# A nanobody against adenosylmethionine decarboxylase

The target is adenosylmethionine decarboxylase from a Nanoarchaeota archaeon, possibly a single domain of it: MKVSKIDGQGNHLLLECYDGNFDSLNDENLIKNFLEILPSKLKLNKISEAQVVGYNKEELESGISGMIMMAESHISIHTYPKKNFAVADVFSCKEFNVEECLRILKNRFGFKKINKKLIVREYERD

The starting nanobody, numbered sequentially along its chain, is: QVQLVESGGGLVQVGGSLRLSCVVSGSNFNVDLVGWYRQAPGKRREMVADINYHGITNYAGSVKGRFTISRDNAKKTSYLQMNNVKPEDTGVYYCRLESPPDYWGQGTQVTVSS

Folding the sequences together gives this model.
Amino acid sequence: MKVSKIDGQGNHLLLECYDGNFDSLNDENLIKNFLEILPSKLKLNKISEAQVVGYNKEELESGISGMIMMAESHISIHTYPKKNFAVADVFSCKEFNVEECLRILKNRFGFKKINKKLIVREYERD
Amino acid sequence: QVQLVESGGGLVQVGGSLRLSCVVSGSNFNVDLVGWYRQAPGKRREMVADINYHGITNYAGSVKGRFTISRDNAKKTSYLQMNNVKPEDTGVYYCRLESPPDYWGQGTQVTVSS
């Protein structure tokens, strides 16, 4: 019937984070530190330093974008400090503790509400 | 070299108050989450409170409304103000910097007596 299937999965956590602290969301050093600590807290291995870039645009669209790479994985965050809002992504081929991720986001940025969606990407691997 | 030194522990009567301090040296204190944890005899260490650089605080339900965490970033110091203490607050209190890696102090004993 067919070639052997490549099996495996990736977990993609999509986060919309509301009512965060302006000063924390506007702090490039705090965001870099968050990206540097999150992989180890989720028992994932980073392969790069965190990259963080401020973005100045119209008042409500100014913010900070950051990302850190892990083997076949990544974590990203885009903040909109004047909206007290951020979006974040965690993708990994390994399982990771979603509640720990949410705890760190709330403690570091003060979000009062986080909407989450976990998408399981299934693919074959040999 | 990172060092955390807790102080201010001791004996306090039920309903009384006590203020703990944690002085930090050798760290980038300004990006670290500072926390206070406690451990009662025979129990696991539990979170009491934490505070980020910009003053965002979180408290365990058992201490909310009675304890207040603060930090003075210029002095690299965190404080835990303990008010209206109860017997269940007895334990060793530890200061923590949540960073890679985590750093812990050696602890200060708080004993609540009737």

All structures and binding effects described here are computed predictions rather than measurements.

Round 1. With Asn52→Arg, predicted binding comes out far weaker than for the starting design. Asn52, in the binder's CDR2, hydrogen-bonds to the target's Ser24 and to the backbone of its Arg108. The variant cannot be placed reliably, but a long, charged arginine is probably a poor substitute for a compact amide at this spacing. The starting design remains the current lead.

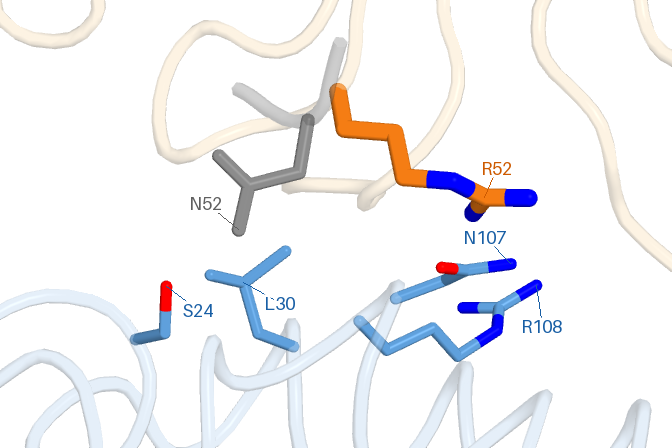
Asn52→Arg near the target's Ser24 and Arg108, with the old side chain gray, the new one orange and target residues blue. Dashes in these pictures mark polar contacts in a single prediction; the text goes by what most predictions agree on, which may be fewer bonds.

Round 2. In the Asn52→Gln + Ile56→Val variant, modelled recognition of the target is much poorer. In the current lead, Ile56 of CDR2 rests against the target's Asn21; the variant has no dependable pose. Glutamine keeps the amide of Asn52 but holds it one carbon farther out, which could spoil its hydrogen bonds, though this round cannot separate the replacements. Neither is kept.

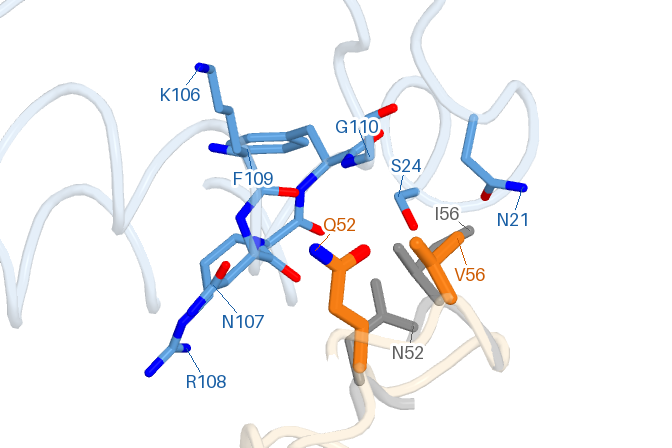
Asn52→Gln + Ile56→Val laid onto the earlier pose, near the target's Asn21, Ser24 and Arg108.

Round 3. If Leu33→Ile is engineered into the binder, the target is expected to find it a looser partner. Leu33, in CDR1, lies against the target's Asn107. Isoleucine has the same size and hydrophobicity, so shape may matter here, but the variant's position is too uncertain for contacts to explain the loss. Leucine stays.

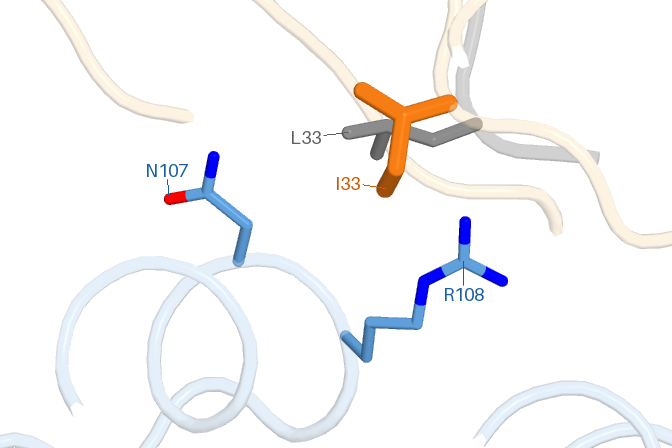
Leu33→Ile beside the target's Asn107 and Arg108.

Round 4. With Val31→Ala + Asp102→Gln, computed binding falls far below the current lead's. Val31 of CDR1 touches the target's Asn29 and Asn33, and its backbone hydrogen-bonds to Arg108, while Asp102 of CDR3 forms a salt bridge with the target's Lys41. Alanine offers less packing surface and glutamine has no charge, so either could be responsible. No clear binding mode emerges, and the pair is dropped.

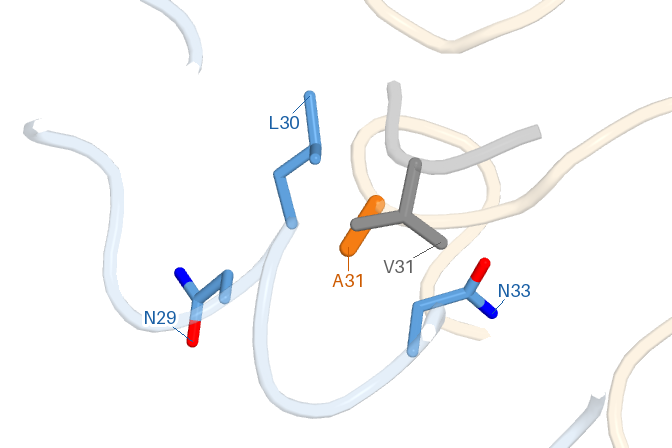
Val31→Ala near the target's Asn29, Leu30 and Asn33.

Round 5. The Ile56→Val + Asn58→Asp variant is predicted to recognize the target better. Valine keeps isoleucine's contact with the target's Asn21, while CDR2 position 58 goes from hydrogen-bonding with the target's Asn107 to just grazing it. The contacts do not explain the gain, although an acid may suit the nearby target residue Lys106. Valine's tolerance here also makes Asn52→Gln the likelier culprit in round 2. This variant becomes the current lead.

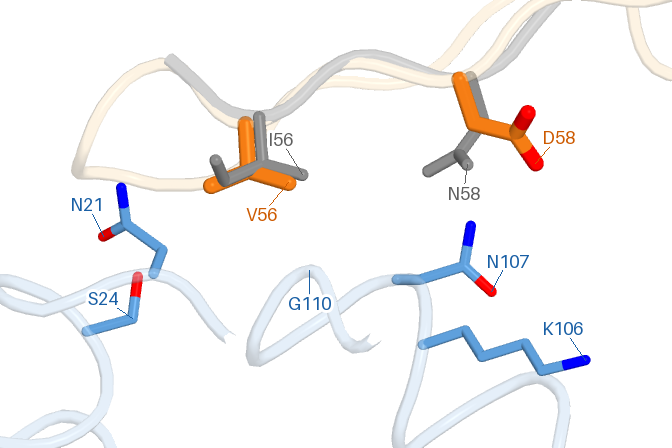
Ile56→Val + Asn58→Asp near the target's Asn21, Lys106 and Asn107.

Round 6. Given His54→Tyr, the binder is expected to be an essentially unchanged partner. His54 of CDR2 sits against the target's Asp23 and Ser24 and hydrogen-bonds to Asp27. Tyrosine does the same and adds packing against Asp27 and Leu30, while the binder's Asp50 settles against the target's Asn107. The extra contact brings no evident advantage, and histidine stays.

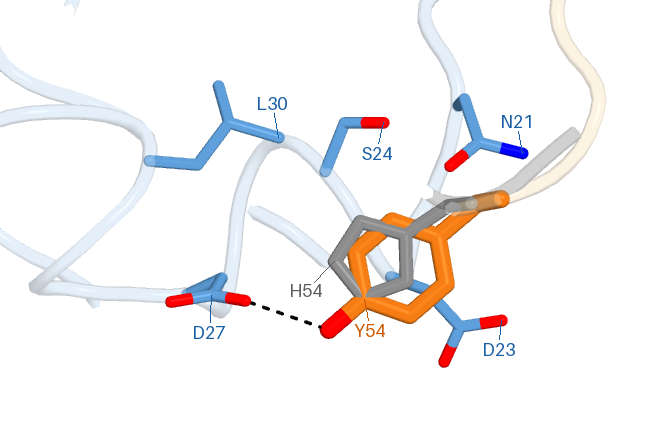
His54→Tyr among the target's Asp23, Ser24, Asp27 and Leu30.

Round 7. With Asn52→Trp + Asp102→Glu, modelled binding is much weaker, and the complex is poorly defined. Glutamate retains the charge that pairs with the target's Lys41, though on a longer arm. Tryptophan puts a bulky ring where a small amide links the target's Ser24 and Arg108, so it is the more plausible cause, without being isolated. Both are discarded.

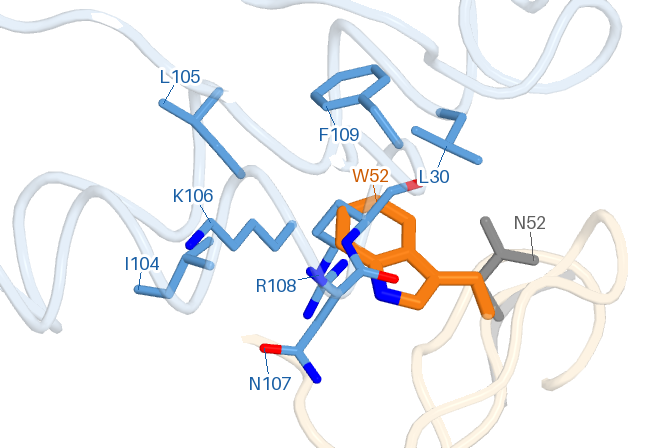
Asn52→Trp laid onto the earlier pose, near the target's Leu30, Asn107 and Arg108.

Round 8. In the His54→Phe variant, predicted recognition is far poorer. There is no trustworthy pose to inspect, but round 6 gives a useful comparison. Histidine and tyrosine can each donate a hydrogen bond to the target's Asp27, whereas phenylalanine, which is tyrosine without the hydroxyl, cannot. This acidic patch appears to need a polar group on the ring. The current lead stands.

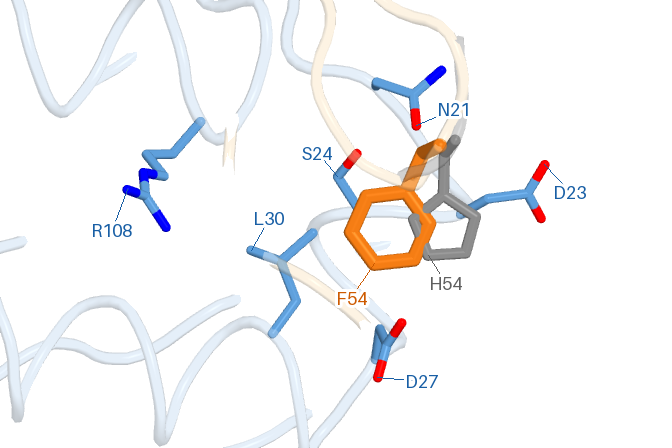
His54→Phe laid onto the earlier pose, near the target's Asp23, Ser24 and Asp27.

Round 9. If Asp50→Gly is introduced, the target is expected to find the binder a much looser partner. Asp50, at the base of CDR2, hydrogen-bonds to the target's Asn107, and glycine makes no lasting contact. The cost may go beyond that bond, since removing the side chain also leaves a gap and makes the backbone more flexible. Aspartate is retained.

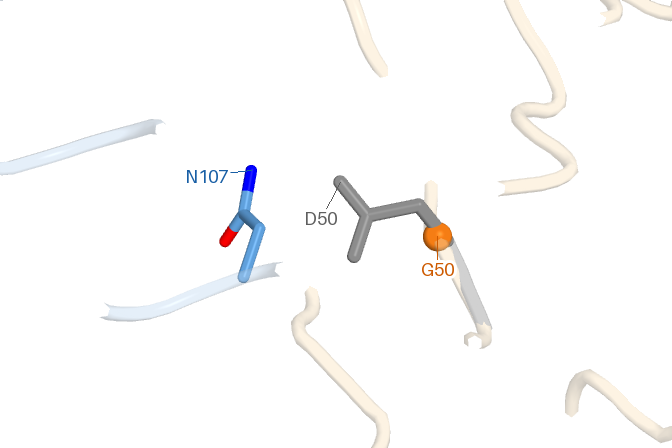
Asp50→Gly beside the target's Asn107.

Round 10. With Leu33→Thr + Asp58→Asn, computed binding comes out weaker. Threonine only brushes the target's Asn107 and Arg108, where leucine sat firmly against Asn107, and the restored Asn58 skims Lys106 and Asn107. The binder's Val31 gains a backbone hydrogen bond to the target's Arg108, but Glu98 of CDR3 loses its salt bridge to that residue. Looser packing or the loss of an acid could each contribute, and neither replacement goes forward.

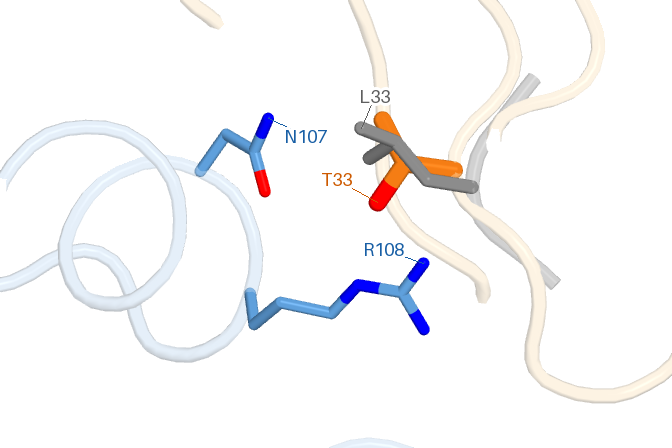
Leu33→Thr near the target's Asn107 and Arg108.

Round 11. For the Leu33→Phe + Asn52→Ser variant, modelled recognition is much poorer. Phenylalanine may crowd the target's Asn107, and serine may be too short to span Ser24 and the Arg108 backbone as the binder's Asn52 does. Without a settled pose, these remain conjectures. The current lead is unchanged.

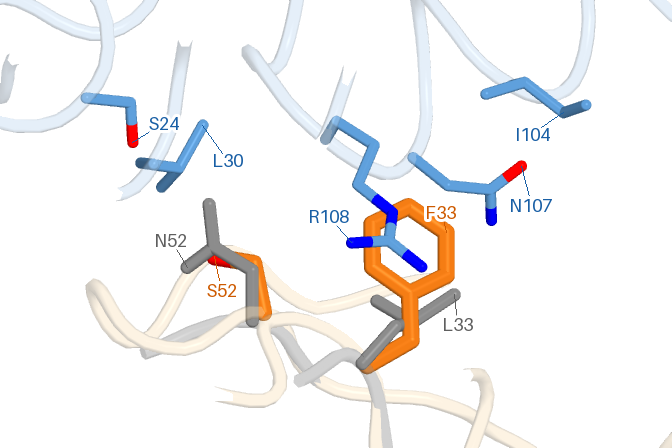
Leu33→Phe + Asn52→Ser laid onto the earlier pose, near the target's Ser24, Asn107 and Arg108.

Round 12. Carrying Tyr53→Arg + Val56→Leu, the binder is predicted to be a far looser partner. In CDR2, arginine turns tyrosine's marginal contact with the target's Asp27 into a salt bridge, and leucine leaves Asn21 for Phe109 and Gly110. The binder's Glu98 also picks up the target's Ile37. CDR1, however, loses its packing: Val31 against the target's Asn29 and Asn33, and Leu33 against Asn107. The local gains seem to come at the expense of the overall fit, and the pair is set aside.

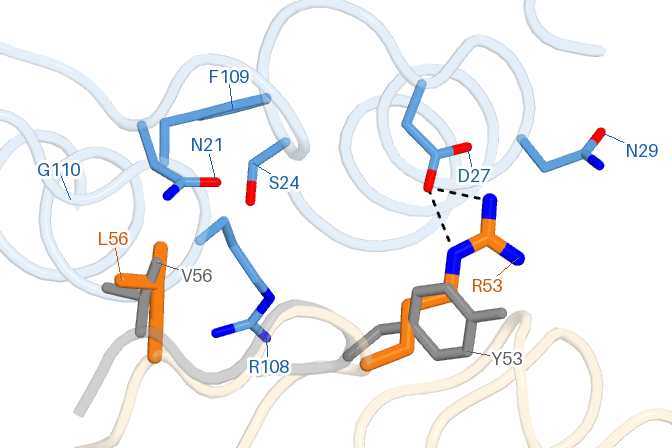
Tyr53→Arg + Val56→Leu near the target's Asn21, Asp27, Phe109 and Gly110.

Round 13. With Glu98→Phe + Asp102→Leu, predicted binding drops steeply, and no credible pose remains. In the current lead, Glu98 forms salt bridges with the target's Lys41, Arg103 and Arg108, despite lying near its like-charged Glu100, and Asp102 also pairs with Lys41. Hydrophobic side chains would leave this basic cluster without those partners, the likely reason for the loss. Both acids stay.

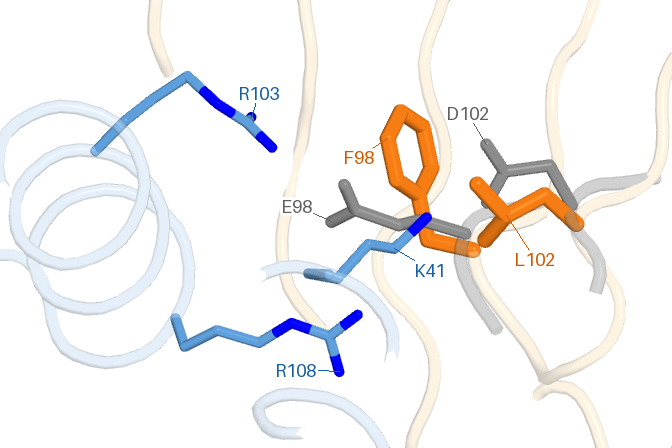
Glu98→Phe + Asp102→Leu laid onto the earlier pose, near the target's Lys41, Arg103 and Arg108.

Round 14. In the Val56→Asp variant, computed recognition is much poorer, with the binder's placement unresolved. Valine, like isoleucine before it, presents a nonpolar surface to the target's Asn21. Aspartate is similar in size but would probably have to shed water there without adequate compensation. Valine is kept.

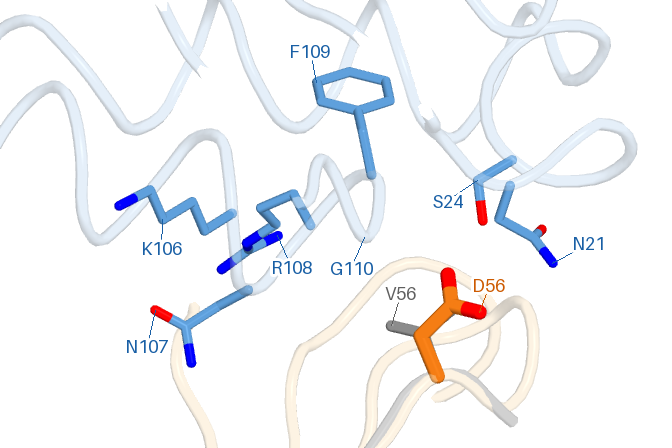
Val56→Asp laid onto the earlier pose, near the target's Asn21, Phe109 and Gly110.

Round 15. If Pro101→Glu is built into CDR3, the target is expected to find the binder a tighter partner. Neither residue contacts the target consistently, but backbone hydrogen bonds appear from the binder's Ser99 to the target's Lys41 and from Val31 to Arg108. The effect is presumably indirect: removing proline may let the loop settle, and the added negative charge may suit the basic surface. This is the new current lead.

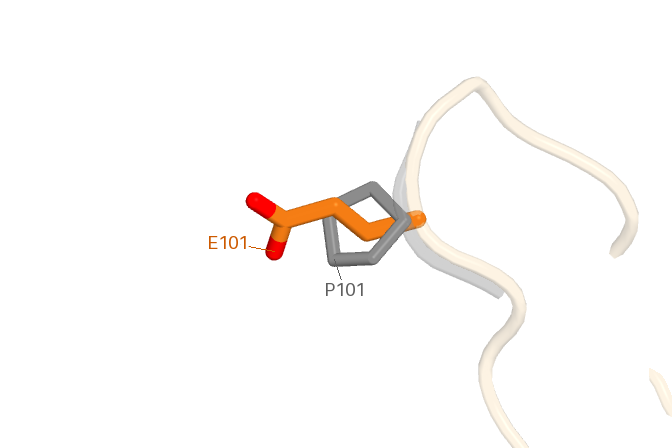
Pro101→Glu, with no target residue close enough to be drawn.

Round 16. With Leu33→Val + Pro100→Val, modelled binding comes out stronger. Val33 keeps leucine's contact with the target's Asn107 and adds Arg108. In CDR3, Val100 still lies against the target's Ile37 and gains a backbone hydrogen bond to Ser40, plausibly because valine has the backbone NH that proline lacks. The binder's Glu98 trades its salt bridge with Arg108 for a hydrogen bond to Asn107, while Asp50 loses its own bond to Asn107, so neither lost interaction seems indispensable. The credit cannot be divided, and both valines enter the current lead.

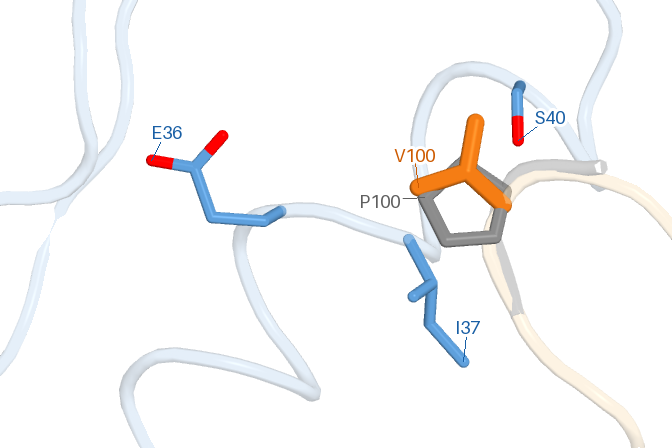
Pro100→Val beside the target's Glu36, Ile37 and Ser40.

Round 17. In the Asp50→Asn + Asp102→Arg variant, predicted recognition is far poorer, and the pose is indeterminate. The binder's Asp50 now makes only glancing contact with the target's Asn107, but Asp102 still pairs with Lys41. Arginine would turn that attraction into repulsion, making it the likelier cause, though neutralizing Asp50 may also matter. Neither is adopted.

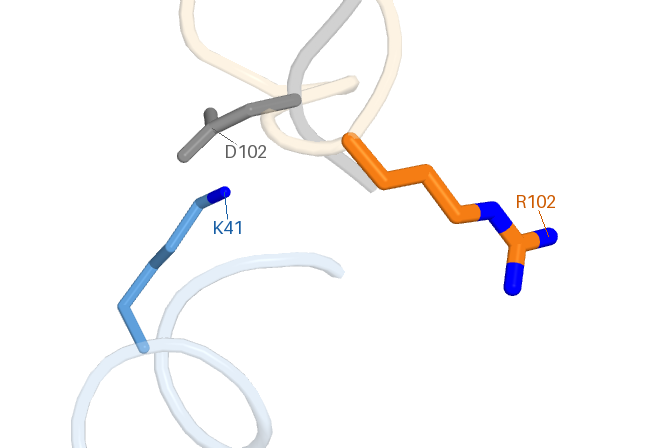
Asp102→Arg laid onto the earlier pose, near the target's Lys41.

The best design overall is that of round 16, carrying Leu33→Val + Ile56→Val + Asn58→Asp + Pro100→Val + Pro101→Glu. Its interface is confidently modelled, and its predicted binding is far stronger than the starting design's.

Its sequence is: QVQLVESGGGLVQVGGSLRLSCVVSGSNFNVDVVGWYRQAPGKRREMVADINYHGVTDYAGSVKGRFTISRDNAKKTSYLQMNNVKPEDTGVYYCRLESVEDYWGQGTQVTVSS

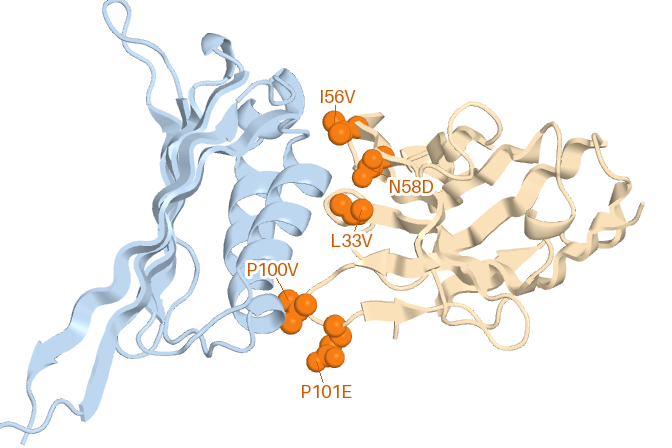
The final complex, with the target pale blue, the binder pale orange and side chains that differ from the start as orange spheres.

For this target, the predictions favor an acidic CDR3, with the binder's Glu98 and Asp102 facing the target's Arg103 and Lys41. Valine at binder position 100 and glutamate at 101 are preferred over the prolines, in a loop whose backbone bonds to the target's Ser40 and Lys41. In CDR2, they favor Asn52 linking the target's Ser24 and Arg108, a hydrogen-bonding ring at 54 for the target's Asp27, a compact hydrophobe at 56 against its Asn21, and aspartates at 50 and 58. In CDR1, valines at 31 and 33 fit the target surface around Asn29, Asn33, Asn107 and Arg108.

Among single replacements, the predictions argue against isoleucine at binder position 33, glycine at 50, arginine at 52, phenylalanine at 54 and aspartate at 56. From paired replacements, and so less certainly, they also discourage other substitutes for Asn52, removing or reversing the CDR3 acids, and new CDR2 contacts that cost CDR1 its packing.